# Nanobody mutations against a YkgJ family cysteine cluster protein

The target was a YkgJ family cysteine cluster protein from Nitrospirota.

Target sequence: MTLLNLLNYELSWHDREKWDKAIHLLKIFLSAHHEEIAHVRDLARIIRFRIDEIDAFIQQNTSIVCPHCERVCCINRHGYYDYEDLIYIHTLGLKPPIYKEDLSDADPCQFLSEFGCTIQRAVRPFRCNWYFCNALLEHIEQGPAKPYRTFIRQLDEILELRKEMLDEFFRILKTNFLHSLSS

Starting nanobody, numbered sequentially along the chain: QVQLVESGGGLVQAGGSLRLSCAASGLFFQLYTMGWFRQAPGKEREFVAAILPSGRTNYADSVKGRFTISRDNSKNTQYLQMNSLKPEDTAVYYCAAGVLDDVDDPDYYDYWGQGTQVTVSS

Folding the sequences together gives this model.
Amino acid sequence: MTLLNLLNYELSWHDREKWDKAIHLLKIFLSAHHEEIAHVRDLARIIRFRIDEIDAFIQQNTSIVCPHCERVCCINRHGYYDYEDLIYIHTLGLKPPIYKEDLSDADPCQFLSEFGCTIQRAVRPFRCNWYFCNALLEHIEQGPAKPYRTFIRQLDEILELRKEMLDEFFRILKTNFLHSLSS
Amino acid sequence: QVQLVESGGGLVQAGGSLRLSCAASGLFFQLYTMGWFRQAPGKEREFVAAILPSGRTNYADSVKGRFTISRDNSKNTQYLQMNSLKPEDTAVYYCAAGVLDDVDDPDYYDYWGQGTQVTVSS
């Protein structure tokens, strides 16, 4: 099973073996093609800086709302990693935290502490940068529209960079797969 | 690129019901205000309903109590349930997506669908 085949397979959230195999092959691929993926790394680094730029808006709103919240919105379902997250994280030379798979989707996220998320922003699933609970959304909606419109514009730009990074990664992966078939 | 695709329009007798759907792609659907506008021949496009990211809703006075807007973020889809339809509801209905502020002002919506025809016969 090649990395290309694994990443194109629809993965169940409970298929740890396929996840572990994909991470292993991804690390081998990134190491073997270090020079070829230079542009992918550059894009990943830009994305990381742009995510840091939206952090202030997120923290400003969460610091006001979340200490008073009776219902935890950071739940395991919202914090699961996907293949696109793994490509981004490993391209940066980082790795996701060790992860328990047999937890309830609705339970509080395994990485949530009394002081917030214990994972540095660079290795959080992408969803964690844009998923807001209803309480937080209601707070934002009652405030000034311009900061939120600015945040959405920044997030849309990150999404475009992320698409470009992933498109380039898969182009390189497919090229090397086709080359190996011809040898 | 963002695409908004309406469906569910058609011909219905007065007093009847229709459910419009709008499927969205290429945006963070959960973070957008979704709206419905309509335009009858020879008239300006008018606001029908909007649903904010939180689920809060707004309706034009002419449709309150008869129309219900909803959203399913897991399917990136919003809906307009139209009950007790009148001939005056005949129009092309447009899905729109925007970011907060005056939800009844079309200038605050960044993306628009092609529209779906609703015709209510007497």

All structures and binding effects described here came from computational predictions of the complex, not from measurement.

## p.Phe28Val + p.Asp101Leu + p.Asp110Tyr

With p.Phe28Val + p.Asp101Leu + p.Asp110Tyr, computed binding was essentially unchanged. In CDR1, Phe28 had rested against the target's Phe126, Trp130, Leu155 and Leu159, whereas the smaller valine reached only Trp130 and Leu155. In CDR3, Leu101 kept target Ala145 and added Glu141, Tyr110 gave up the aspartate's salt bridge to Arg149, and the neighbouring Leu100 lost target Glu141 and Tyr148. The contacts did not explain why these losses cost so little. The starting design remained the parent.

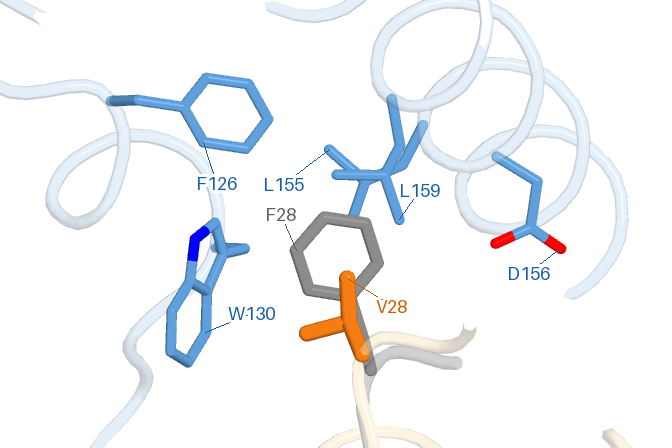
The p.Phe28Val site, with the old side chain in gray, the new one in orange, and target residues including Phe126, Trp130, Leu155 and Leu159 in blue. Dashes in these pictures mark polar contacts in a single prediction; the description keeps to bonds found in a majority of the models.

## p.Phe28Lys + p.Ser54Asn + p.Leu100Tyr

Predicted affinity was lower for p.Phe28Lys + p.Ser54Asn + p.Leu100Tyr, which could not be placed reliably on the target. Lysine brought charge to a hydrophobic site, and asparagine replaced a CDR2 serine that hydrogen-bonded to target Glu141. Tyrosine needed more room than Leu100 had occupied among target Ile140, Glu141, Ala145 and Tyr148. Any of these could have been responsible, and none was kept.

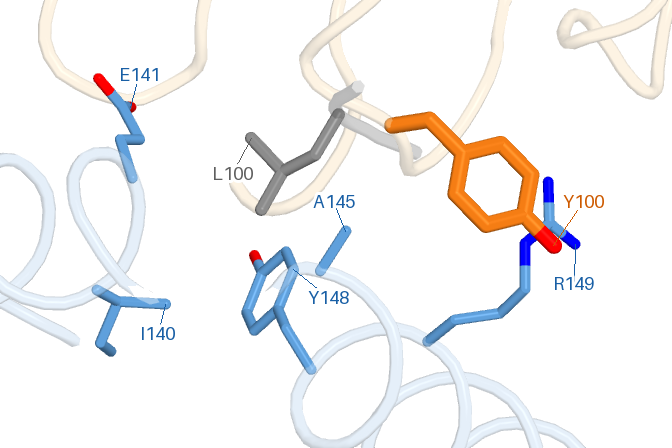
The p.Leu100Tyr mutation laid onto the parent's pose, beside target Ile140, Glu141, Ala145 and Tyr148.

## p.Leu31Met

The CDR1 mutation p.Leu31Met was predicted to diminish binding. Methionine preserved the leucine's contacts with target Phe132 and Ile152 and its backbone hydrogen bond to Tyr148, while adding packing against Trp130 and Tyr148. Elsewhere, the binder's Phe28 gained a backbone hydrogen bond to Asp156, and its Asp101 a salt bridge to Arg149. These gains did not account for the decline, although a more flexible side chain may have been costlier to order. Leucine stayed.

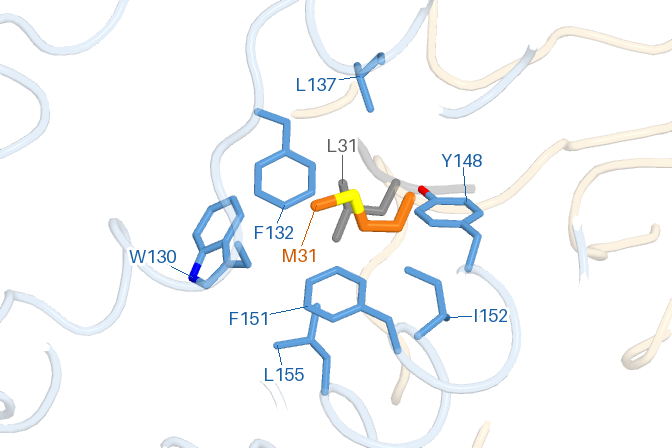
The p.Leu31Met site among target Trp130, Phe132, Tyr148 and Ile152.

## p.Ser54Tyr + p.Asp101Ser + p.Asp110Gly

Computed binding went down sharply with p.Ser54Tyr + p.Asp101Ser + p.Asp110Gly, and no dependable binding mode emerged. Ser54 had sat against target Glu138 and held Glu141 through both backbone and side chain, a close arrangement that a bulky ring might disrupt. The other mutations stripped acidic groups from CDR3, including the partner of target Arg149. The mutant was discarded.

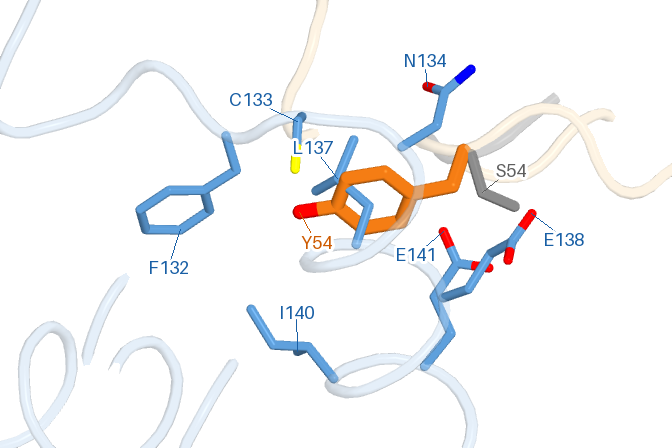
The p.Ser54Tyr mutation superimposed on the parent's pose, near target Leu137, Glu138 and Glu141.

## p.Tyr32Trp + p.Ser54Asp + p.Asp110Asn

For p.Tyr32Trp + p.Ser54Asp + p.Asp110Asn, predicted affinity was much lower, and the geometry of the complex was uncertain. Tryptophan enlarged a CDR1 residue that had touched target Ile152 and hydrogen-bonded to Asp156. Aspartate at 54 would have faced target Glu138 and Glu141, inviting repulsion, while Asn110 lacked the charge to pair with Arg149. These effects could not be separated, and the parent was retained.

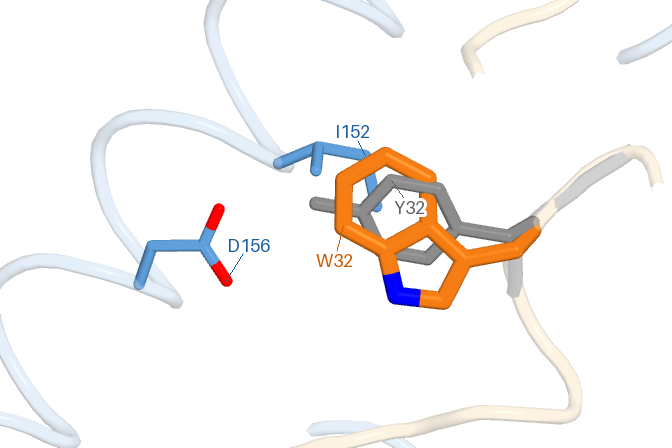
The p.Tyr32Trp mutation placed on the parent's pose, with target Ile152 and Asp156.

## p.Phe28Leu + p.Val99Leu

The pair p.Phe28Leu + p.Val99Leu was predicted to boost binding substantially. Leu28 lost target Phe126 but kept Trp130, Leu155 and Leu159. In CDR3, Leu99 met the same helical target residues as valine had, Tyr148, Arg149 and Ile152, and its extra carbon may have filled that space better. The binder's Asp101 also formed a salt bridge with Arg149. Neither mutation was tested alone, and both entered the new parent.

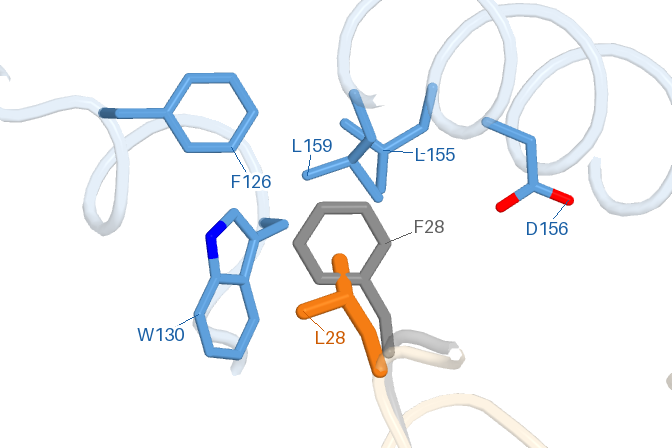
The p.Phe28Leu site with target Phe126, Trp130, Leu155 and Leu159.

## p.Asp101Glu

Computed binding went up with p.Asp101Glu. Glutamate preserved the salt bridge to target Arg149 and added packing against both that residue and Ala145. Its extra methylene probably let this CDR3 side chain lie along the helix while still presenting its charge. This mutant became the parent.

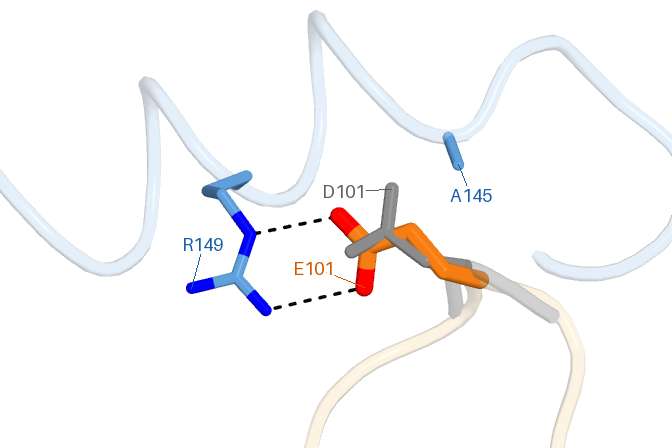
The p.Asp101Glu site beside target Ala145 and Arg149.

## p.Leu52Arg

The CDR2 mutation p.Leu52Arg left predicted affinity about where it was. Arginine lay against target Glu141 just as leucine had, without forming the salt bridge that the opposite charges might suggest. Its aliphatic stem apparently did the leucine's job, and Leu52 was kept.

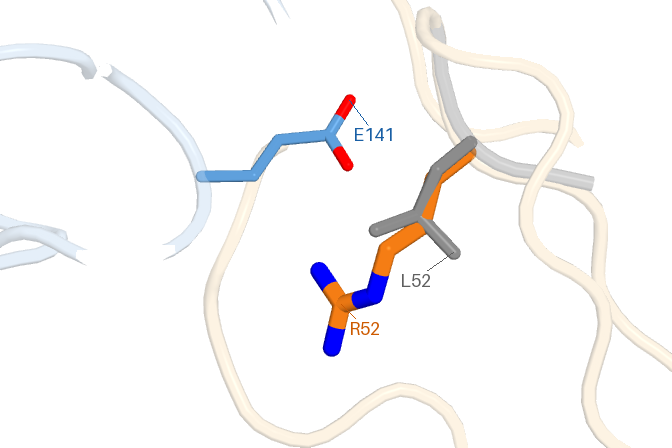
The p.Leu52Arg site next to target Glu141.

## p.Leu28Val + p.Leu52Val

With p.Leu28Val + p.Leu52Val, computed binding went down steeply. Val28 lost target Leu159 but made a backbone hydrogen bond to Asp156, and Val52 still touched Glu141. Elsewhere in the binder, Ser54 lost target Glu138 and Leu99 lost Tyr148, while Tyr32 gained packing against Asp156 and Asp110 a salt bridge to Arg153. The shorter side chains may have shifted the whole fit. Val28 had been tolerated in an earlier combination, so it could not simply be blamed. Both leucines stayed.

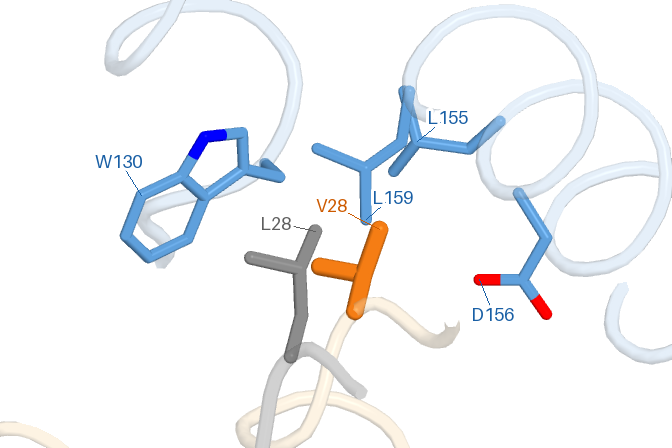
The p.Leu28Val site with target Trp130, Leu155, Asp156 and Leu159.

## p.Tyr32His

Predicted affinity scarcely moved with p.Tyr32His. Histidine lost the tyrosine's hydrogen bond to target Asp156 and only grazed Ile152, suggesting that those contacts had contributed little. The parent kept its tyrosine.

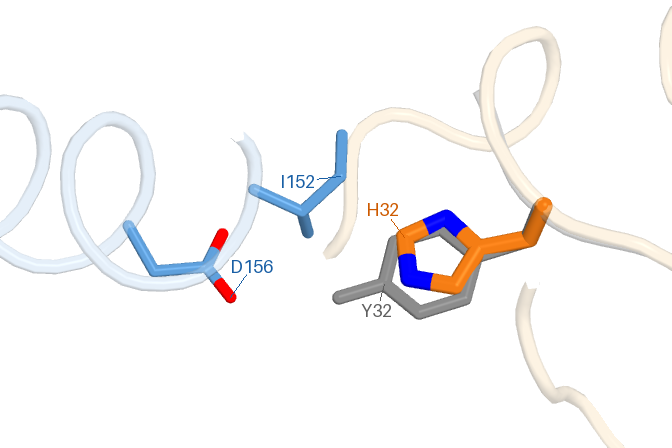
The p.Tyr32His site facing target Ile152 and Asp156.

## p.Glu101Ile + p.Asp110Ser

The mutant p.Glu101Ile + p.Asp110Ser was predicted to diminish binding severely, and it yielded no trustworthy complex. Both original CDR3 residues had formed salt bridges with target Arg149, and neither replacement could. Lost charge pairing was a plausible cause but an incomplete one, since Leu101 with Tyr110 had been tolerated in the starting design. Side-chain shape or loop conformation may also have mattered. Both acids were retained.

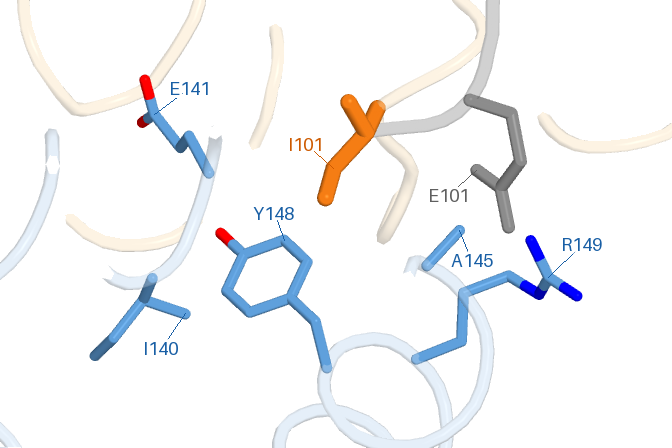
The p.Glu101Ile mutation laid onto the parent's pose, near target Ala145 and Arg149.

## p.Arg56Gln + p.Leu99Ile

Predicted affinity was far lower for p.Arg56Gln + p.Leu99Ile. In the parent, Arg56 of CDR2 had formed a salt bridge with target Glu141, whereas glutamine merely brushed Glu138 and Glu141. Ile99 kept target Tyr148, Arg149 and Ile152, but the adjacent Leu100 lost Ile140. The missing charge, isoleucine's branching close to the backbone, or both could have weakened the fit, and neither mutation was adopted.

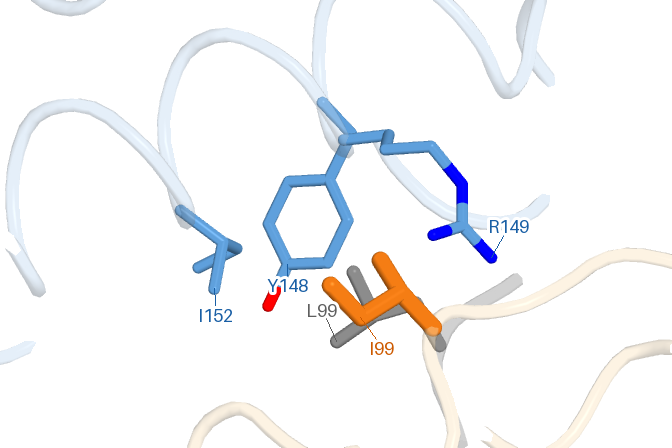
The p.Leu99Ile site against target Tyr148, Arg149 and Ile152.

## p.Leu28Phe + p.Gln30Asn + p.Tyr32His

Computed binding went up with p.Leu28Phe + p.Gln30Asn + p.Tyr32His, all in CDR1. Restoring phenylalanine recovered the contact with target Phe126. Gln30 had only leaned on Trp130 in the target's loop, whereas the shorter asparagine also hydrogen-bonded to that residue's backbone. His32 again made only glancing contact with Ile152 and no bond to Asp156. Since it had been neutral alone, the gain more likely came from position 28, position 30 or both. All three mutations were carried forward.

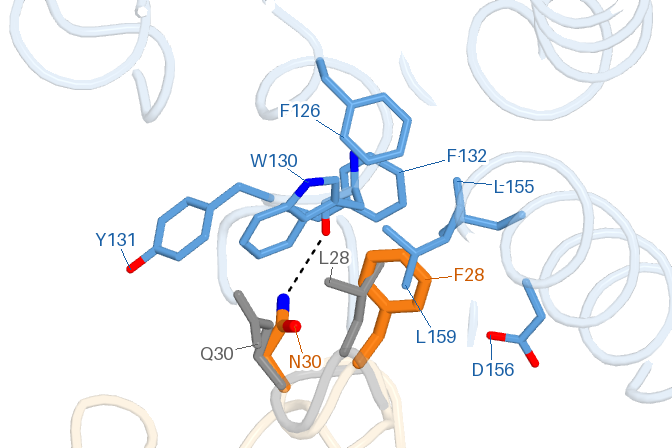
The p.Leu28Phe and p.Gln30Asn sites with target Phe126, Trp130, Leu155 and Leu159.

## p.Asn30Gln + p.Glu101Thr + p.Val103Leu

For p.Asn30Gln + p.Glu101Thr + p.Val103Leu, computed binding went down markedly, leaving no credible placement on the target. Glutamine had been compatible with earlier parents, and Val103 in CDR3 had no consistent target contact. Suspicion therefore fell on Thr101, which could not reproduce glutamate's salt bridge to target Arg149, although this mutation was not isolated. The parent stood.

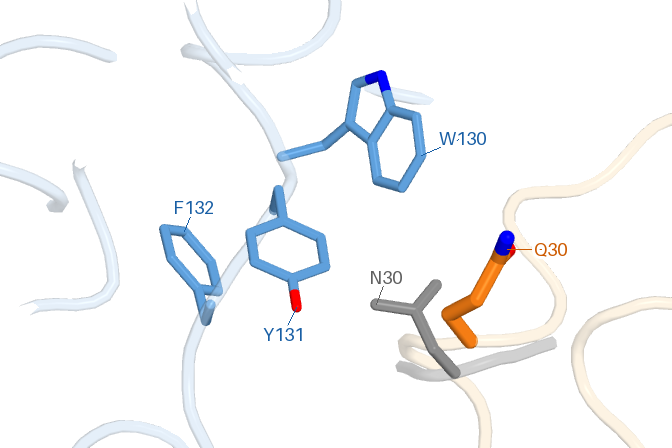
The p.Asn30Gln site beside target Trp130, Tyr131 and Phe132.

## p.Asn30Asp + p.Leu31Gln + p.Leu99Arg

Predicted affinity was much lower with p.Asn30Asp + p.Leu31Gln + p.Leu99Arg, and the binding mode was unresolved. Asp30 lacked the side-chain donor that had probably bonded to the backbone of target Trp130. Gln31 put a polar amide where leucine had met target Trp130, Phe132 and Ile152. Arg99 brought positive charge to a site bordered by target Tyr148, Ile152 and the like-charged Arg149. Each was a plausible liability, and none was kept.

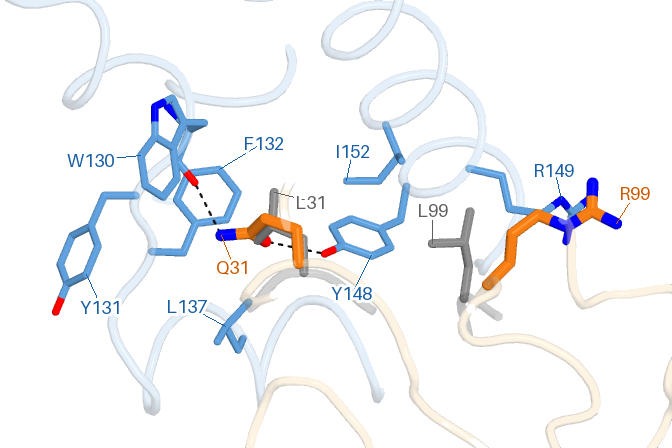
The p.Leu31Gln and p.Leu99Arg sites among target Trp130, Phe132, Tyr148, Arg149 and Ile152.

## The resulting design

The best design differed from the start by p.Gln30Asn + p.Tyr32His + p.Val99Leu + p.Asp101Glu. Its predicted affinity was far higher, and its interface was modelled with confidence.

Final nanobody sequence: QVQLVESGGGLVQAGGSLRLSCAASGLFFNLHTMGWFRQAPGKEREFVAAILPSGRTNYADSVKGRFTISRDNSKNTQYLQMNSLKPEDTAVYYCAAGLLEDVDDPDYYDYWGQGTQVTVSS

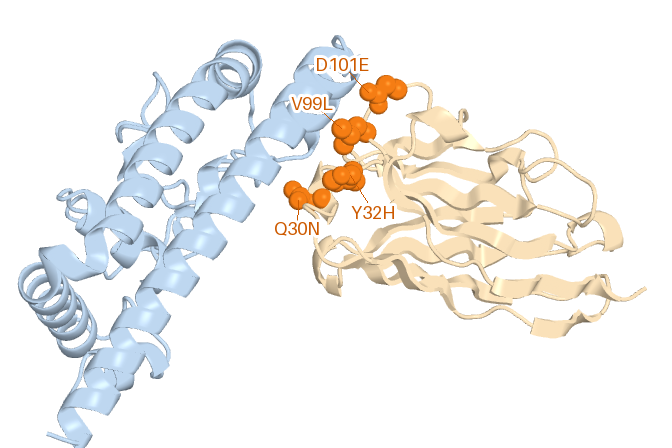
The whole final complex, with the target in pale blue, the nanobody in pale orange and the side chains that differ from the start as orange spheres.

## What the predictions favored

The predictions favored hydrophobic side chains at the heart of the interface. Binder position 28 suited phenylalanine or leucine against target Trp130, Leu155 and Leu159. Leucine was preferred to methionine at 31, beside target Phe132 and Ile152. The best designs also had Leu99 against target Tyr148, Arg149 and Ile152, and Leu100 against Ile140, Glu141 and Tyr148.

Around this core, the favored polar residues matched their partners in reach and charge. Glu101, the clearest individual gain, joined Asp110 in pairing with target Arg149. Asn30 bonded to the target's loop backbone, while a small Ser54, supported by Leu52 and Pro53, met the Leu137–Glu141 stretch. Position 32 accepted tyrosine or histidine, and 52 accepted leucine or arginine.

The changes to avoid were inferred mostly from combined mutations. They included polar or charged residues at 28, 31 and 99, larger or acidic residues at 54, and loss of Arg56. Valine at 52, isoleucine at 99, and serine, threonine or isoleucine at 101 also appeared only in mutants with much lower predicted affinity.